Engineer: The target is a CARD domain-containing protein from Cichlidae: MACFLLPLLAAPWRCGIRTFVQRVTVENLTQLLEALVIDNVLNELEKERIQEINQSRADKARDFIDTVKKKGEKACRIMISHLRTIDPTVSCQLGLSSGPSAHLGEIK

The starting antibody Fv, with its heavy chain (HC) and light chain (LC) each numbered sequentially: VH: EVQLVESGGGLVQPGRSLRLSCTASGFTFSNHPMDWVRQAPGKGLEWVAEILTPYSDGHTEYAESVKGRFTISRDDSKSIVYLQMNSLRTEDTALYYCTRFSYTKLPKGELELDRVWGKGTTVTVSS VL: DIQMTQSPSSVSASVGDRVTITCRASQSGFSFINWYQQKPGKAPKLLIYKASTLQSGVPSRFSGSGSGTDFTLTISSLQPEDFASYFCQQHNPGSWTFGGGTKVEME

Here is the predicted structure of the unmutated complex.
Amino acid sequence: MACFLLPLLAAPWRCGIRTFVQRVTVENLTQLLEALVIDNVLNELEKERIQEINQSRADKARDFIDTVKKKGEKACRIMISHLRTIDPTVSCQLGLSSGPSAHLGEIK
Amino acid sequence: EVQLVESGGGLVQPGRSLRLSCTASGFTFSNHPMDWVRQAPGKGLEWVAEILTPYSDGHTEYAESVKGRFTISRDDSKSIVYLQMNSLRTEDTALYYCTRFSYTKLPKGELELDRVWGKGTTVTVSS
Amino acid sequence: DIQMTQSPSSVSASVGDRVTITCRASQSGFSFINWYQQKPGKAPKLLIYKASTLQSGVPSRFSGSGSGTDFTLTISSLQPEDFASYFCQQHNPGSWTFGGGTKVEME
């Protein structure tokens, strides 16, 4: 199970993590936490911990990402599918961070 | 207004195939996971399949009762989700609903969950 | 898979009665459950999500409680429009499981 996480984390997700932390609003992060609790990816205690022990938005976003990564690849795919539902504008930049670098090298 | 309209149901013999379609409107289809849920006559609800968004590579999940026989897919350019049903059995007889999660953003960054359902399309598998 | 055992399968009740429906999950620690109402010929309607959060527009006579493996839907004073079937539902990542349903019918 743990080894299955590396392919998702090594390429597209790692680039998207920095963009996500940089751009996510407190409102959208709260909404993502709610969505993942509804989907039973996170429990209520994990959501409350992320919101309560971190003072800055960026630290909350990092803790959120780290927590979801530890849940595995399916959890990460579920979270990514919610990004566009919650904030349609964020996923345009996450997509550029996660994919275009490799394909750009092939094209030109 | 968000709408989901299922079609393609009908009467088929066991062992045959049928493809259901669900046409979506009123929202940005590519941003939402989609599900099929069925209800046999006089019975409860049974989840059938889910397809996530293209941003999760269209990841799919299936109920054990249909795994290997049913395939969920989506065409985001047409806003349609499909359910290809192969090797149909009499126990697949049901009203098939297309459904989607929806969230309403509240002022303090909270979400209110909503779930949108279609009217369903009936599949009858009978000799 | 988490299985949801819902009881009773039916209840006969009168307007004004308190009705209680229970769901038990086969595993603990993961389940936040939803409650749906379904009238004949209609799609399910969400009443309660995350075990106890009431959907907008749902009358306050509906309430949900419970945690772990045991969950309850309560209608504090049954109204004529509440005669319907009720389903609990849990959502594991990438799968759903519904209870068998409870039909609330006029005595």

Analyst: All structures and binding effects here are computed predictions, not measurements.

Engineer: What does HC S56Y + P107S do?

Analyst: It is predicted to weaken binding. HC Ser56, in CDR-H2, hydrogen-bonds to the backbone of target Arg77 and Ser81, while HC Pro107, in CDR-H3, has no lasting contact. The mutant has no reliable pose. Tyrosine may be too large for the serine's place, but neither mutation is tested alone.

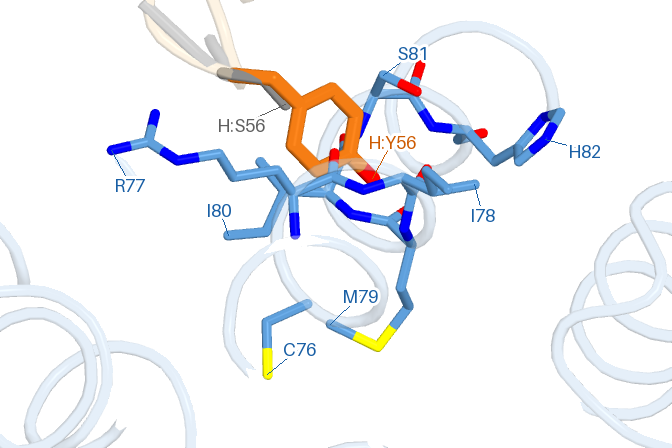
HC S56Y overlaid on the earlier pose, with the old side chain gray, the new one orange, and target residues, including Arg77 and Ser81, blue. Throughout, dashed lines are the polar contacts of just the one model drawn; the text goes by what most predictions agree on, which may be fewer bonds.

Engineer: And HC Y55V, next door in CDR-H2?

Analyst: Predicted affinity is lower than for the start. HC Tyr55 lies against target Arg84 and hydrogen-bonds to it. Valine's side chain cannot make that bond, but its placement is uncertain, so the cause stays open.

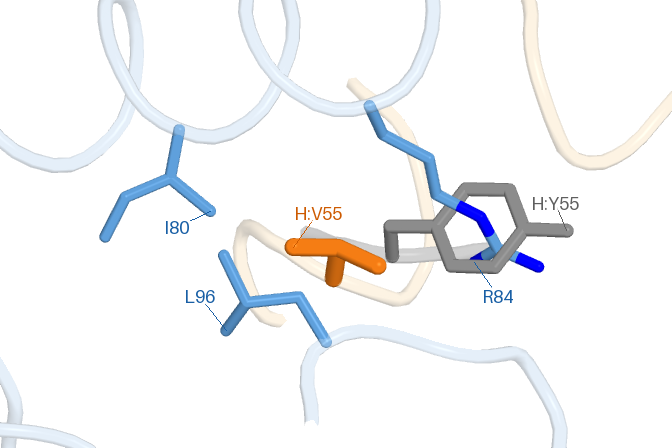
HC Y55V beside target Ile80, Arg84 and Leu96.

Engineer: How about HC Y103S + L113Y in CDR-H3?

Analyst: The pair lowers predicted affinity. HC Tyr103 rests on target Ala35, His82, Thr85 and Ile86, and HC Leu113 on target Ile38. The new contacts are unresolved. Serine may leave a largely nonpolar patch uncovered, or the added tyrosine may crowd Ile38.

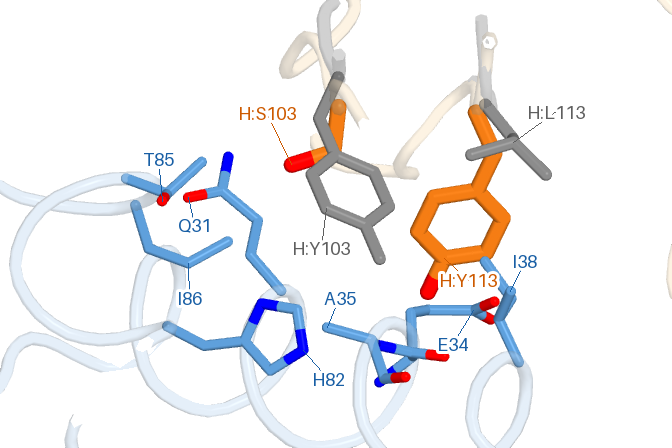
HC Y103S + L113Y overlaid on the earlier pose, near target Ala35, Ile38, His82 and Ile86.

Engineer: What happens with HC S56A + LC N92I?

Analyst: Binding is predicted to weaken. Both mutations remove hydrogen-bonding groups: the HC Ser56 hydroxyl that reaches the target backbone, and the LC Asn92 amide in CDR-L3 that meets target Asn40. Either loss could matter, and there is no dependable pose to distinguish them.

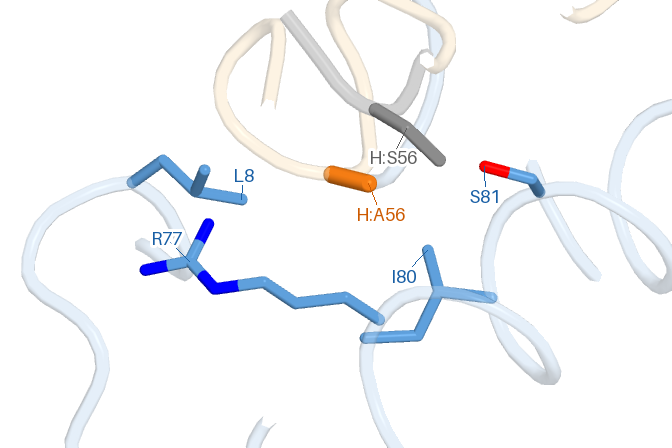
HC S56A with target Arg77, Ile80 and Ser81.

Engineer: What about HC P33Y in CDR-H1?

Analyst: This mutant has lower predicted affinity. HC Pro33 only grazes target Ser81 and Thr85, and the tyrosine cannot be placed with confidence, so contacts explain little. Proline's rigid ring may help shape the loop.

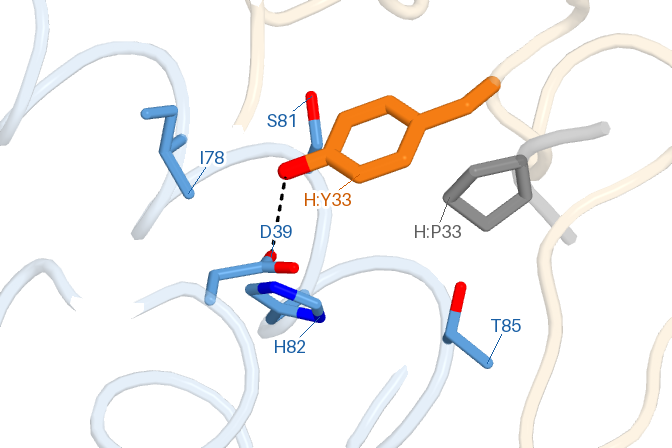
HC P33Y near target Ser81, His82 and Thr85.

Engineer: And HC N31E in the same loop?

Analyst: It is predicted to weaken binding, so the start remains the running best. HC Asn31 sits against target Arg84, and its backbone hydrogen-bonds to target Thr85. Glutamate could in principle pair with arginine, but no clear pose emerges. Its length or charge may fit poorly.

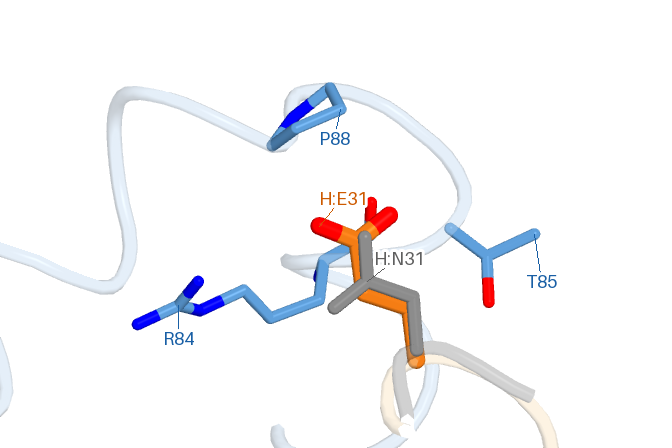
HC N31E overlaid on the earlier pose, beside target Arg84, Thr85 and Pro88.

Engineer: How does LC F32V + P93L fare?

Analyst: Predicted affinity is higher, and this becomes the running best. In CDR-L1, Phe32 contacts target Val37, Asn43 and Glu44, whereas the smaller valine meets Ile38 and Asn40. In CDR-L3, Leu93 keeps proline's contacts with target Val41 and Ile78, loses Asn40, and rests against Lys74 instead of making a backbone hydrogen bond to it. Aliphatic side chains may suit these nonpolar spots, though neither mutation can take the credit alone.

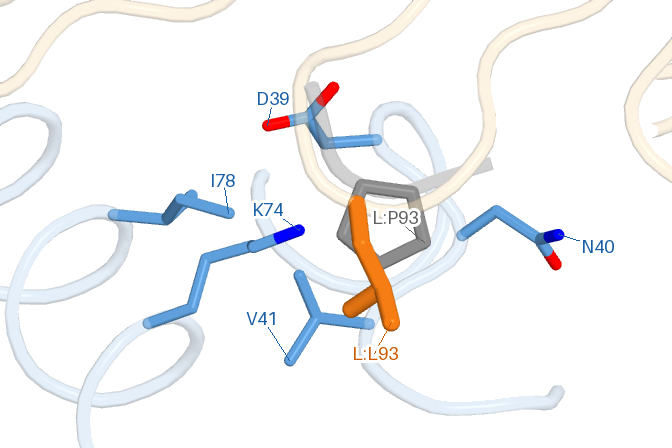
LC P93L among target Asn40, Val41, Lys74 and Ile78.

Engineer: On that background, what does HC Y55G do?

Analyst: It is predicted to strengthen binding and is carried forward. Glycine gives up tyrosine's hold on target Arg84 and only brushes the surface. However, HC Ser30 now hydrogen-bonds to Arg84 and HC Asn31 reaches target Pro88, while HC Lys105 loses target Gln31 and Ile86. Since valine lowers predicted affinity on the starting background, removing the ring may not be enough. Glycine's flexibility or minimal size may let the neighboring loops settle.

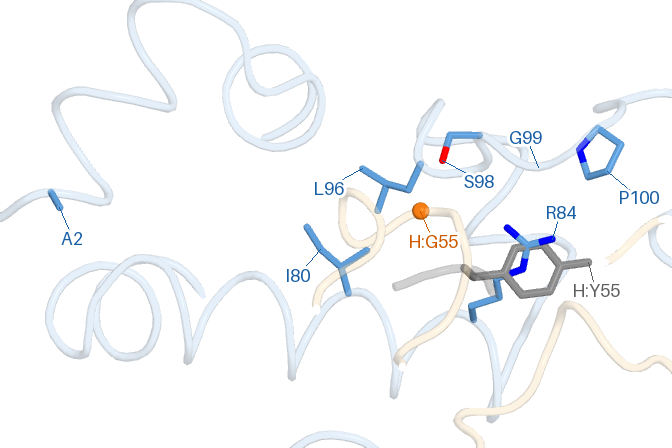
HC Y55G with target Ile80, Arg84, Leu96 and Ser98.

Engineer: What about HC E110G + LC F30N?

Analyst: Predicted affinity is higher, so both join the running best. HC Glu110, in CDR-H3, has no stable contact, and glycine there only skims target Gln31. LC Phe30, in CDR-L1, leans on target Asn40, which asparagine hardly reaches. The benefit may be indirect: HC Lys105 regains target Gln31 and its hydrogen bond to the Ile86 backbone, and lies against Ile86 as HC Leu111 leaves it. The two mutations' effects cannot be separated.

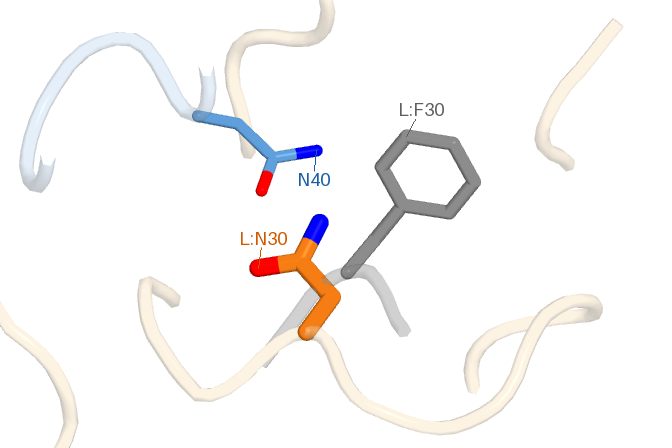
LC F30N beside target Asn40.

Engineer: How does HC N31G compare?

Analyst: Its predicted affinity is lower. In the running best, HC Asn31 hydrogen-bonds to target Arg84 and fits against both Arg84 and Pro88. Glycine keeps only the backbone bond to target Thr85, which suggests that the asparagine side chain itself contributes.

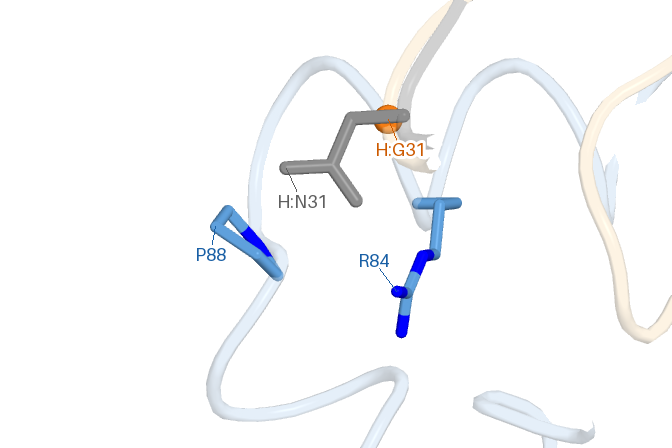
HC N31G near target Arg84 and Pro88.

Engineer: And LC K50E in CDR-L2?

Analyst: It is predicted to weaken binding greatly. LC Lys50 forms a salt bridge with target Glu34 and touches Ile38, although it also sits near the like-charged target Lys47. The mutant's pose is uncertain, but repulsion from Glu34 plausibly outweighs any new attraction to Lys47.

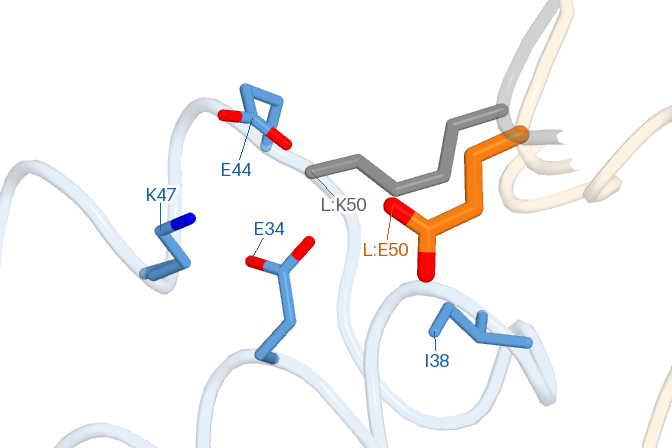
LC K50E overlaid on the earlier pose, with target Glu34, Ile38, Glu44 and Lys47.

Engineer: What comes of HC T53N + LC V32F?

Analyst: Predicted affinity is far lower. HC Thr53, in CDR-H2, hydrogen-bonds to target Ser81 through both backbone and side chain. Asparagine still bonds to Ser81 and touches Arg84, but the bond from its own backbone is gone. Phenylalanine at LC 32 keeps target Ile38 but loses Val37, and HC Leu52 loses target Ile78. The larger residues may disturb the fit, though these modest shifts do not fully explain so large a drop.

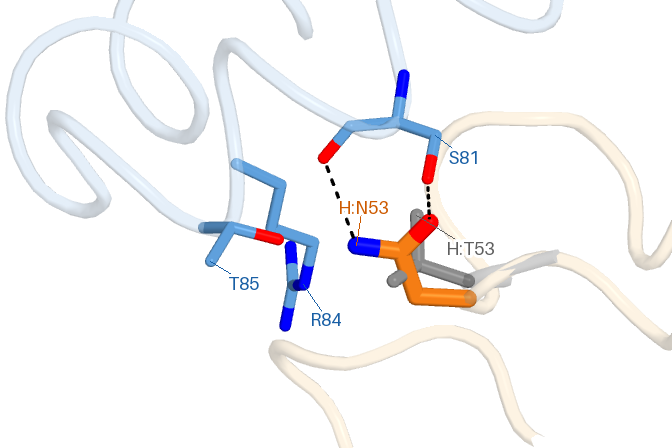
HC T53N beside target Ser81, Arg84 and Thr85.

Engineer: How about HC K105D + LC N92K?

Analyst: Binding is predicted to weaken sharply. HC Lys105, in CDR-H3, lies along target Gln31 and Ile86 and hydrogen-bonds to the latter's backbone. LC Asn92 by now has only glancing contact with target Asp39 and Asn40. No trustworthy pose results. A short, negative aspartate probably cannot replace the lysine, but the LC mutation may also contribute.

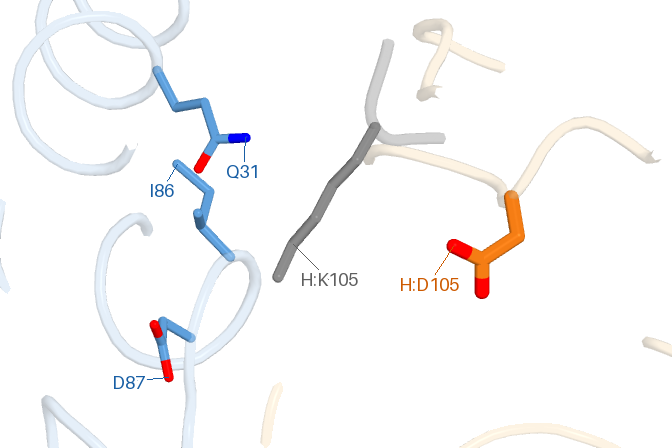
HC K105D overlaid on the earlier pose, near target Gln31, Ile86 and Asp87.

Engineer: And HC N31D?

Analyst: Predicted affinity is much lower. Aspartate keeps the contacts with target Arg84, Thr85 and Pro88, and turns the hydrogen bond to Arg84 into a salt bridge, while HC Lys105 stops resting on target Ile86. Those changes hardly account for the size of the loss. Stripping water from a charged group may cost more than the bridge returns. Taken with glutamate and glycine, this suggests a preference for the neutral amide.

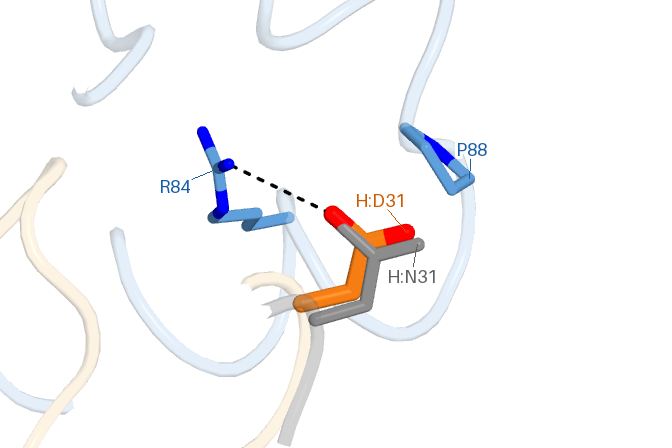
HC N31D with target Arg84 and Pro88.

Engineer: Which design ranks highest overall?

Analyst: The one carrying HC Y55G + E110G and LC F30N + F32V + P93L. Its predicted affinity is far higher than the start's, and its interface is modelled with moderate confidence.

Its sequence is: VH: EVQLVESGGGLVQPGRSLRLSCTASGFTFSNHPMDWVRQAPGKGLEWVAEILTPGSDGHTEYAESVKGRFTISRDDSKSIVYLQMNSLRTEDTALYYCTRFSYTKLPKGGLELDRVWGKGTTVTVSS VL: DIQMTQSPSSVSASVGDRVTITCRASQSGNSVINWYQQKPGKAPKLLIYKASTLQSGVPSRFSGSGSGTDFTLTISSLQPEDFASYFCQQHNLGSWTFGGGTKVEME

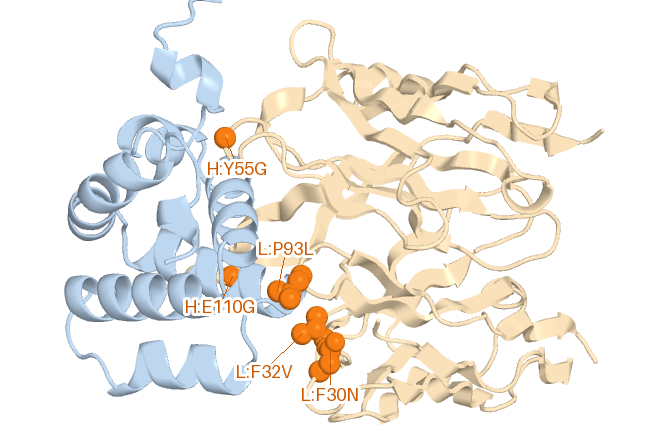
The whole final complex, with the target pale blue, the binder pale orange, and side chains that differ from the start as orange spheres.

Engineer: So what does this target want from a binder?

Analyst: Along the target helix bearing Arg77, Ser81 and Arg84, the predictions favor compact, neutral hydrogen-bonding residues: HC Ser30, Asn31, Thr53 and Ser56, with glycine at HC 55. They favor covering target Ala35, Val37, Ile38, Val41 and Ile86 with the ring of HC Tyr103 and the aliphatic HC Leu111, HC Leu113, LC Val32 and LC Leu93. They also favor keeping LC Lys50 opposite target Glu34 and HC Lys105 at the backbone of target Ile86. HC Glu61 pairs with target Lys74, though no mutant tests it, and several other preferences rest only on modelled contacts or paired mutations.

The predictions argue against acidic residues at HC 31 and LC 50, glycine at HC 31, tyrosine at HC 33 and valine at HC 55. Less directly, they disfavor aspartate at HC 105 and extra bulk at HC 53 or 56. A new salt bridge alone is no reason to expect tighter binding.